Engineer: What surface does the binder cover, and on which protein?

Analyst: The target is a GCN5 family acetyltransferase from Pseudarthrobacter. The binder, an 85-residue minibinder, covers a patch near the N-terminus, an alanine-rich helix, and a strand with neighboring acidic loops. Every structure and binding effect here is predicted, not measured.

Engineer: The target sequence is: MRPAGPADLEAIAAIEQSSGRGPLSPTAMAAAVADPDRHVVVATVDGAVIGWGKTHHWDHDDGPAPSGHYLGGVTVLPAWRRRGVGAALTEERLRWVWARAPQAWYVVNADNLVSIELHRRWNFTETARGPRFHTTTFTGGLGLLMCAAAPGTPSPQTIRGSTIRS

The starting binder is: MSDEEFDRLLDELARILGVEDPEEFRRRFRAARRENPRSRRRALLRAIFETLAERGLAGVIEEYRRKGARLTRESLREAVERHSR

Modelled complex:
């Protein structure tokens, strides 16, 4: 695992294309790799990029969607799937987020039960559901807003609940 | 900084970046601002880096990514000049 730079963007685009995903904006991705509030990471084998993932940061609340760090998508080349690469990309992004904030956020289509179950591994739990969170909408009109607190760190609710009652 | 001072800064940055239409840079900043309503600085950085990428100046982006250097008009102008040869 390592941070992505501008030189990785062609490989990232090729992974998205070979996975049947829509094209990425090259200029938006170039800005993302330089954004100090984002983590764009690549997984490599022998110098070849075989998977990647990103985070996004919202500096404001938008209805039920809080400001904070959100996991974006993870894409792994088909030949490298089910070998722990996706989990490693997610763990690296969570390590980065939790070094900066007590919570990580993630949005997912309510129908994507595989992704929902997979993310329970890092204690993601549903905090809201609705048709849109920040700029993300969902096929079928319903998504979940998921949250995971850093391991061993008191949650904001736990900290507030321990406030002196006197 | 006043809104008028900031607008002059946007026009100066467009000149430093070699943008042919200064209004195009302003539009890019406004688009970034809608996604970053509380951080004018983050929106500005996004607009600058998107413009650098569009102009084939990814080497400037890499300098700032690797070095963590503070982005100033002077440092940006110098970096653009180095990478435009």
């Amino acid at each position: 695992m390592r941070p992505a730079g501008p030189a990785d963007l062609e490989a990232i685009a090729a992974i998205e294309q070979s996975s049947g995903r829509g094209p990425l904006s090259p200029t938006a991705m170039a800005a993302a790799v330089a954004d100090p509030d984002r983590h764009v990471v690549v997984a490599t084998v022998d110098g070849a990029v075989i998977g990647w993932g990103k985070t996004h940061h919202w500096d404001h609340d938008d209805g039920p969607a809080p400001s904070g760090h959100y996991l974006g998508g993870v894409t792994v080349l088909p030949a490298w799937r089910r070998r722990g690469v996706g989990a490693a990309l997610t763990e690296e992004r969570l390590r980065w987020v939790w070094a900066r904030a007590p919570q990580a956020w993630y949005v997912v289509n309510a129908d994507n039960l595989v992704s929902i179950e997979l993310h329970r591994r890092w204690n993601f739990t549903e905090t809201a559901r609705g048709p849109r969170f920040h700029t993300t909408t969902f096929t079928g009109g319903l998504g979940l807003l998921m949250c995971a607190a850093a391991p061993g760190t008191p949650s904001p609710q736990t900290i507030r609940g321990s406030t002196i009652r006197s | 900084m006043s809104d008028e001072e900031f607008d002059r800064l946007l026009d100066e940055l467009a000149r430093i970046l070699g943008v042919e239409d200064p209004e195009e840079f302003r539009r890019r900043f406004r688009a970034a601002r809608r996604e970053n309503p509380r951080s004018r600085r983050r929106a500005l950085l996004r607009a600058i880096f998107e413009t650098l990428a569009e102009r084939g100046l990814a080497g400037v982006i890499e300098e700032y990514r690797r070095k963590g250097a503070r982005l100033t008009r002077e440092s940006l102008r110098e970096a653009v000049e180095r990478h435009s040869r």

One variant changes binder Arg38 to His and Phe49 to Val. What happens?

Analyst: Loop residue Arg38 lies against target Asp59 and His60, with a backbone hydrogen bond to Asp59. Phe49, in helix 3, rests on target Ala31 and Ala34. The variant scores below the starting design and has no reliable pose. Valine may be too short to cover the alanines, but either edit could be responsible.

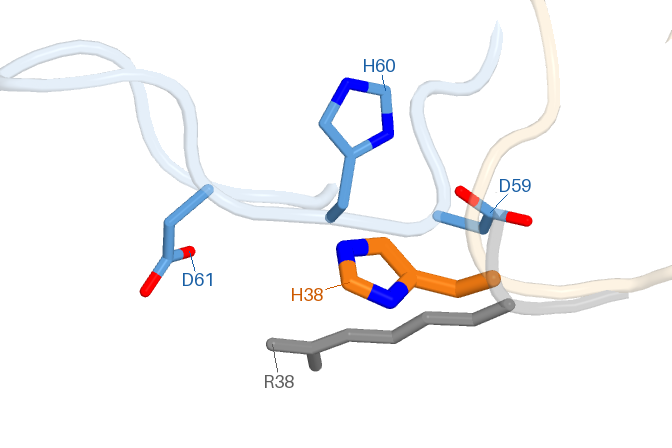
Arg38 to His, overlaid on the earlier pose near target Asp59, His60 and Asp61, with the old side chain gray, the new one orange and target residues blue. The close-ups each come from a single predicted structure, whose polar contacts are dashed; a bond that most other predictions lack is treated as absent in the text.

Engineer: What about binder Arg65 to Lys?

Analyst: Arg65, in helix 4, contacts target Gly5, Val33 and Ala34. Predicted affinity decreases, and the binder's placement becomes uncertain. Lysine keeps the charge, so arginine's reach or broad, flat tip probably matters.

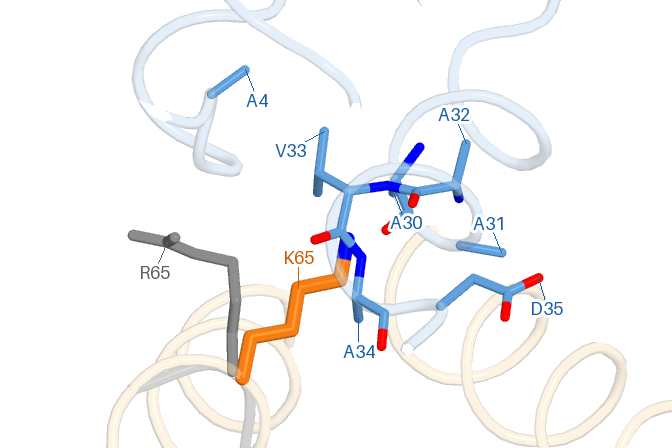
Arg65 to Lys, overlaid on the earlier pose near target Ala4 and Ala30 through Asp35.

Engineer: And binder Arg28 to Asn with Arg38 to His?

Analyst: Arg28, in helix 2, grazes target Thr27, while Arg38 meets target Asp59 and His60. The pair is predicted to be harmful, with no dependable pose. Both variants containing His38 lose ground, perhaps by removing positive charge beside an acidic loop, but that edit is not isolated.

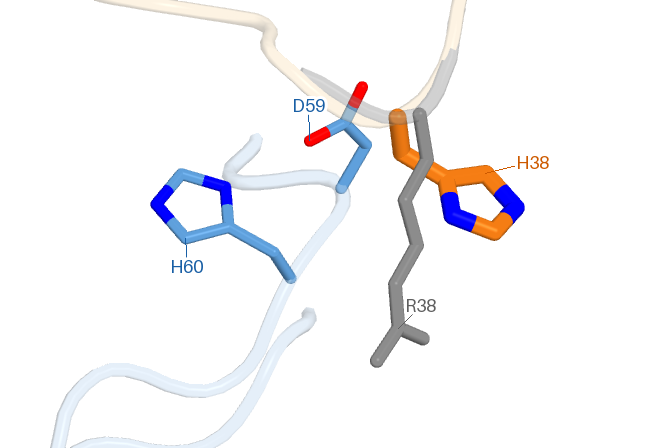
Arg38 to His, overlaid on the earlier pose near target Asp59 and His60.

Engineer: How does binder Glu35 to Ile fare?

Analyst: Glu35, in helix 2, brushes target Trp58, Asp59 and His60. The edit is computed to be unfavorable, and the complex cannot be modelled with confidence. Such light contacts explain little, though a branched, nonpolar residue may suit this helix end poorly.

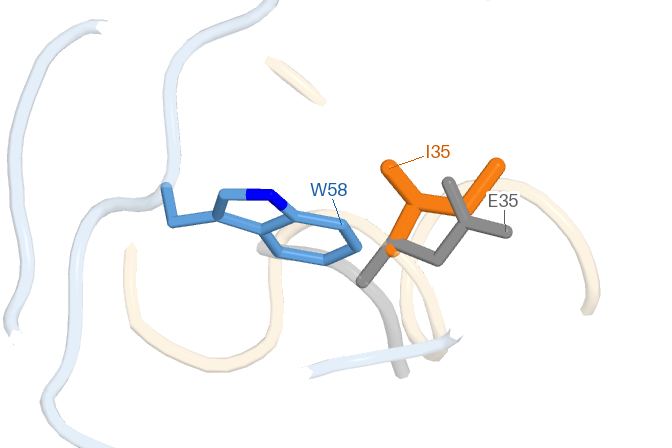
Glu35 to Ile near target Trp58.

Engineer: What does binder Ala58 to Leu do?

Analyst: Ala58, in helix 4, only just reaches target Pro6. Predicted binding is improved, and this variant becomes the current lead. Leucine sits against the proline ring, so the longer nonpolar side chain probably fills space that alanine leaves open.

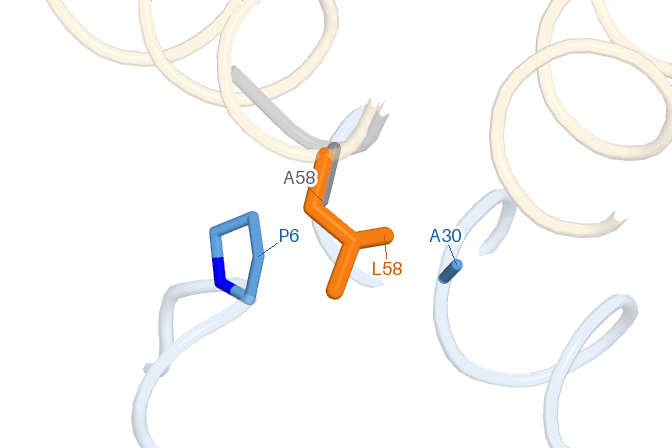
Ala58 to Leu near target Pro6 and Ala30.

Engineer: And binder Glu35 to Asp?

Analyst: In the current lead, Glu35 rests on target Trp58. Predicted binding is essentially unchanged, so glutamate stays. Aspartate merely skims target Trp58 and His60. Set beside isoleucine, this suggests that polarity or charge matters more here than length.

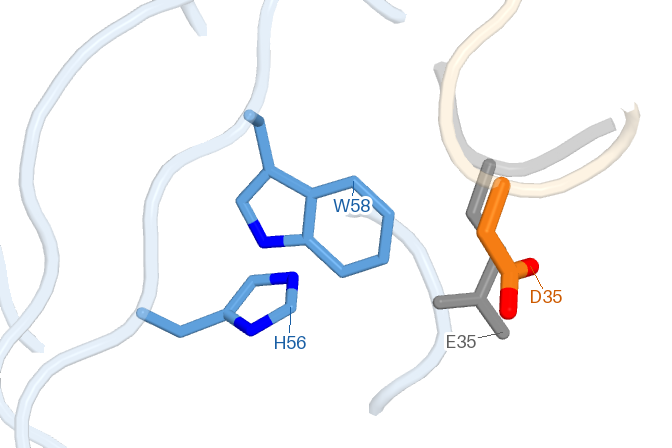
Glu35 to Asp near target His56 and Trp58.

Engineer: What about binder Arg40 to Pro?

Analyst: Arg40, at the start of helix 3, has no persistent target contact. The variant scores above the current lead and replaces it. Proline makes no lasting contact either, so the effect seems indirect. It often suits a helix's first turn and may steady the adjacent binding loop.

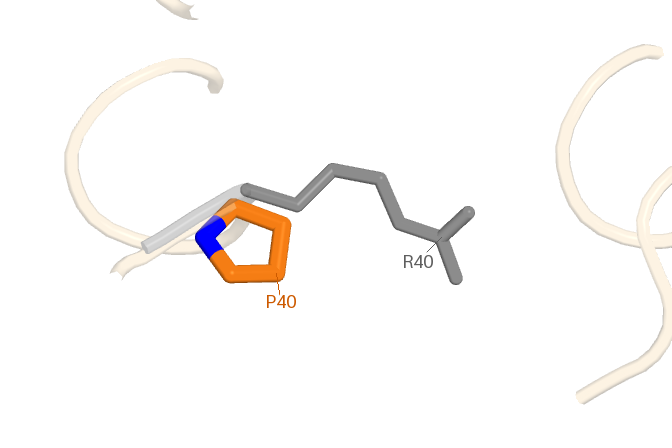
Arg40 to Pro, with no target residue close enough to draw.

Engineer: Does binder Glu20 to Arg matter?

Analyst: Glu20 sits in a loop without regular target contact. The edit is predicted to be harmless but brings no gain and is not kept. Arginine also stays off the target, which probably explains why reversing the charge does so little.

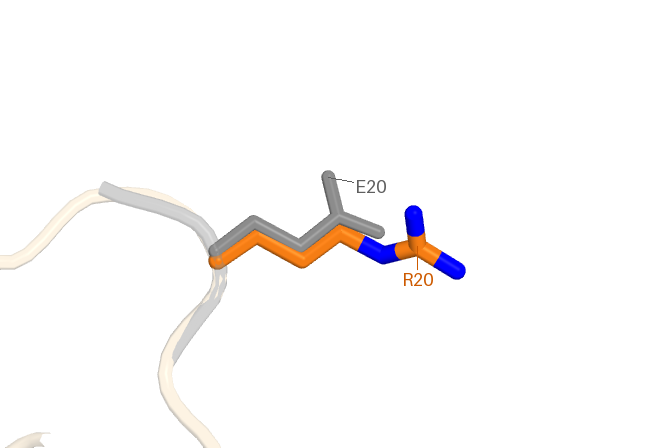
Glu20 to Arg, with no target residue in drawing range.

Engineer: And binder Arg42 to Asp?

Analyst: Arg42, in helix 3, forms salt bridges with target Asp35 and Asp37. It also lies against target His57 and hydrogen-bonds to it, including its backbone. Predicted affinity decreases sharply, and no credible pose remains. Aspartate cannot supply those hydrogen-bond donors and would likely repel the target's acids.

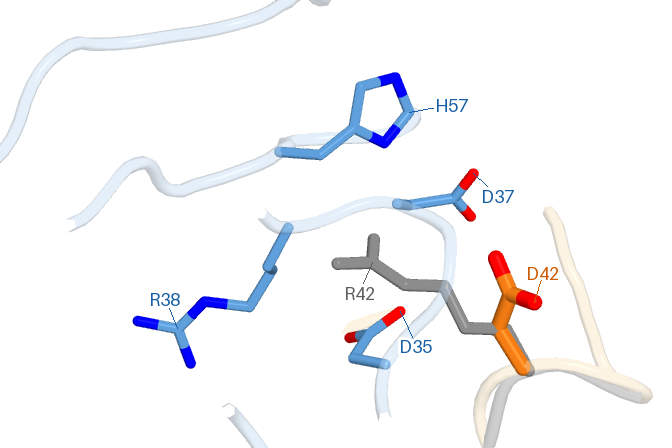
Arg42 to Asp, overlaid on the earlier pose near target Asp35, Asp37, Arg38 and His57.

Engineer: How about binder Asn36 to Ser?

Analyst: Asn36, in the loop after helix 2, lightly touches target Asp59. The edit is computed to be favorable and joins Leu58 and Pro40 in the current lead. Serine's contact with Asp59 is just as faint, so the contacts leave the gain unexplained.

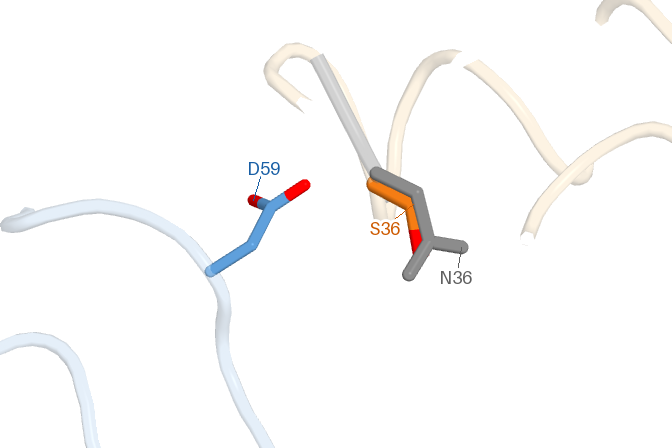
Asn36 to Ser near target Asp59.

Engineer: What if binder Glu20 to Arg comes with Ala69 to Gly?

Analyst: Neither loop residue holds a target contact. The variant scores level with the current lead and is set aside. The new residues stay clear too, but binder Tyr64 now meets target Ala34. Binder Arg65 leaves target Gly5, contacts Pro6 and hydrogen-bonds to the backbone of Ala4, with no net predicted benefit.

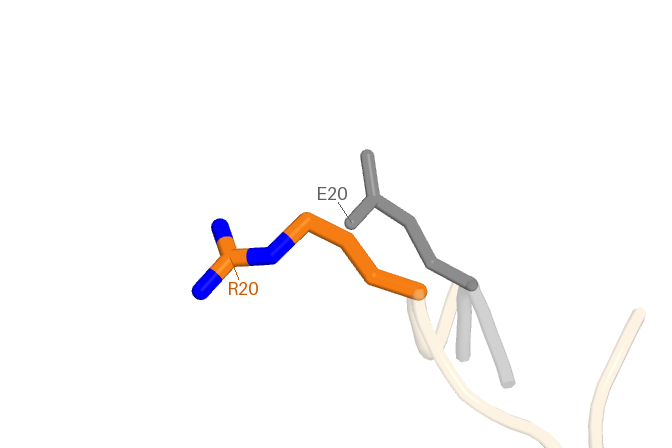
Glu20 to Arg from the paired edits, with no target residue near enough to show.

Engineer: And binder Glu20 to Arg alone, on this lead?

Analyst: Glu20 still makes no stable target contact. Predicted binding is again unchanged, and the lead stands. Arginine gains no contact and the shifts around helix 4 are absent, suggesting that they come from the other edit.

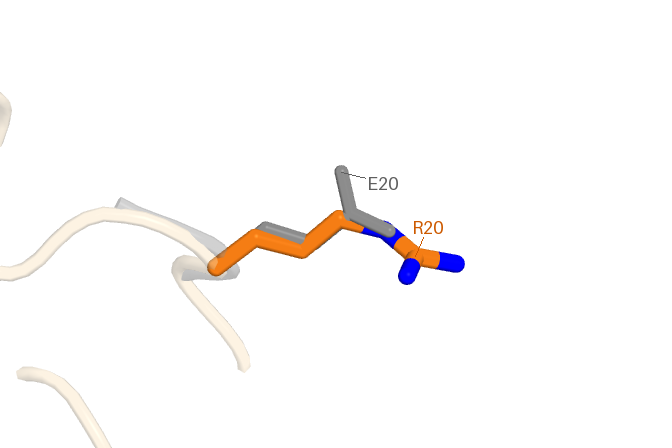
Glu20 to Arg alone, with no target residue close enough to draw.

Engineer: What does binder Ala69 to Gly do alone?

Analyst: Ala69, just past helix 4, is not engaged with the target. The edit is computed to be neutral and is dropped. Glycine makes no steady contact itself, yet reproduces the shifts at binder Tyr64 and Arg65, perhaps by loosening the backbone. New contacts need not raise predicted affinity.

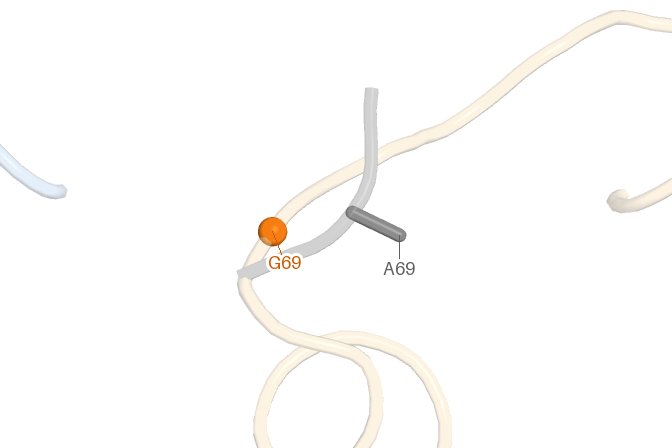
Ala69 to Gly, with no target residue in drawing range.

Engineer: What about binder Asp7 to Arg?

Analyst: Asp7, in helix 1, has no sustained target contact. Predicted affinity holds about steady, so aspartate remains. Arginine finds no partner either, suggesting that added positive charge does little away from the interface.

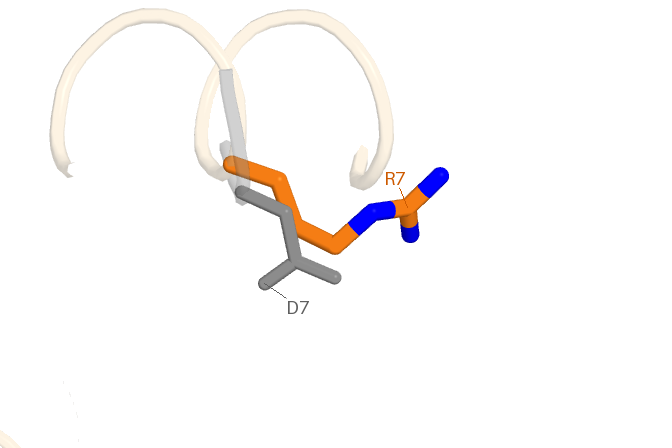
Asp7 to Arg, with no target residue near enough to show.

Engineer: And binder Arg73 to Leu?

Analyst: Arg73, in helix 5, also lacks a lasting target contact. This variant scores about the same as the current lead and is not adopted. Unlike Leu58, this leucine has no target surface to rest on, which likely accounts for the difference.

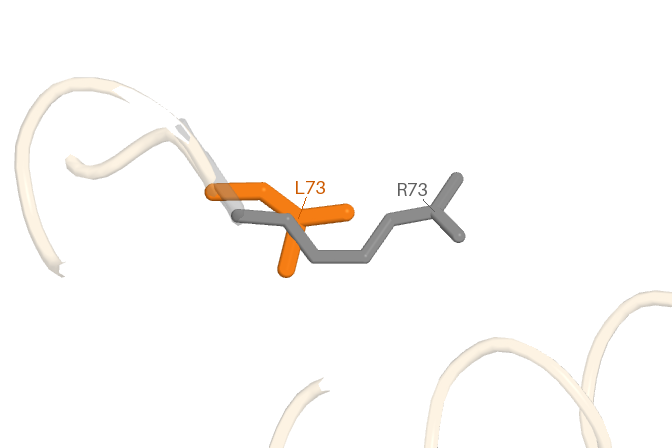
Arg73 to Leu, with no target residue close enough to draw.

Engineer: How does binder Arg33 to Leu with Ser36 to Asn fare?

Analyst: Arg33, in helix 2, has no consistent target contact, and Ser36 grazes target Asp59. Together the edits are predicted to be helpful, and both are carried forward. Leu33 stays off the target, but Asn36 now lies against target Asp59 and hydrogen-bonds to the backbones of His57 and Asp59. Binder Ser39 gains a hydrogen bond to Asp59.

With Arg33 present, asparagine makes only light contact and scores below serine. Leu33 may therefore help the loop settle where asparagine can bond, though the gain cannot be assigned to either edit alone.

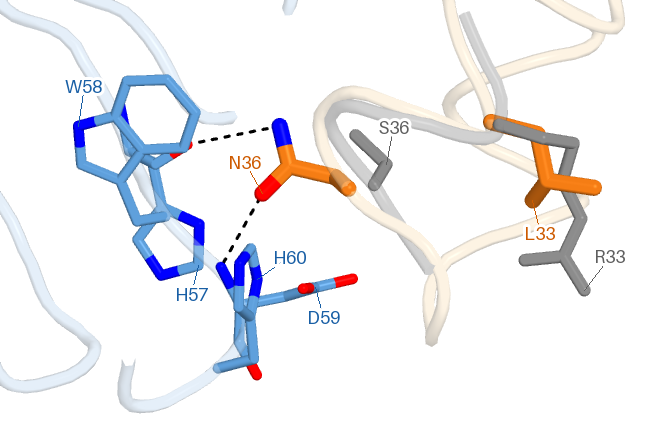
Ser36 to Asn and Arg33 to Leu, with target His57, Trp58, Asp59 and His60.

Engineer: Which design comes out best overall?

Analyst: That variant, which scores far above the start and has a confidently predicted interface. Its net edits are Arg33 to Leu, Arg40 to Pro and Ala58 to Leu.

Its sequence is: MSDEEFDRLLDELARILGVEDPEEFRRRFRAALRENPRSPRRALLRAIFETLAERGLLGVIEEYRRKGARLTRESLREAVERHSR

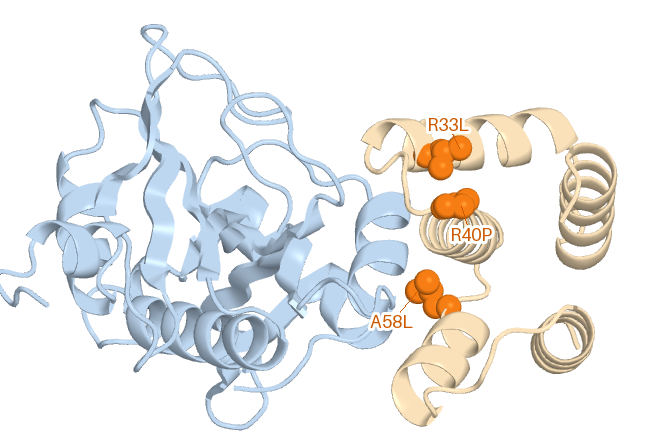
The final complex, with the target pale blue, the binder pale orange and side chains that differ from the start as orange spheres.

Engineer: So what does this target want from a binder?

Analyst: The predictions favor arginine at binder position 42, facing target Asp35, Asp37 and His57, and a polar loop that hydrogen-bonds to target Asp59 through Asn36, Arg38 and Ser39. They favor Leu58 alongside Ile61 and Glu62 on target Pro6, and arginine at binder position 65 over target Gly5 and Val33. Binder Phe49 covers the target's alanines, though its contribution is not isolated. Without touching the target, binder Pro40 is predicted to help, as is Leu33 paired with Asn36.

In the binder, the predictions argue most strongly against aspartate at 42, and also against lysine at 65, isoleucine at 35 and, less certainly, histidine at 38 or valine at 49. The edits at 7, 20, 69 and 73 bring no predicted gain.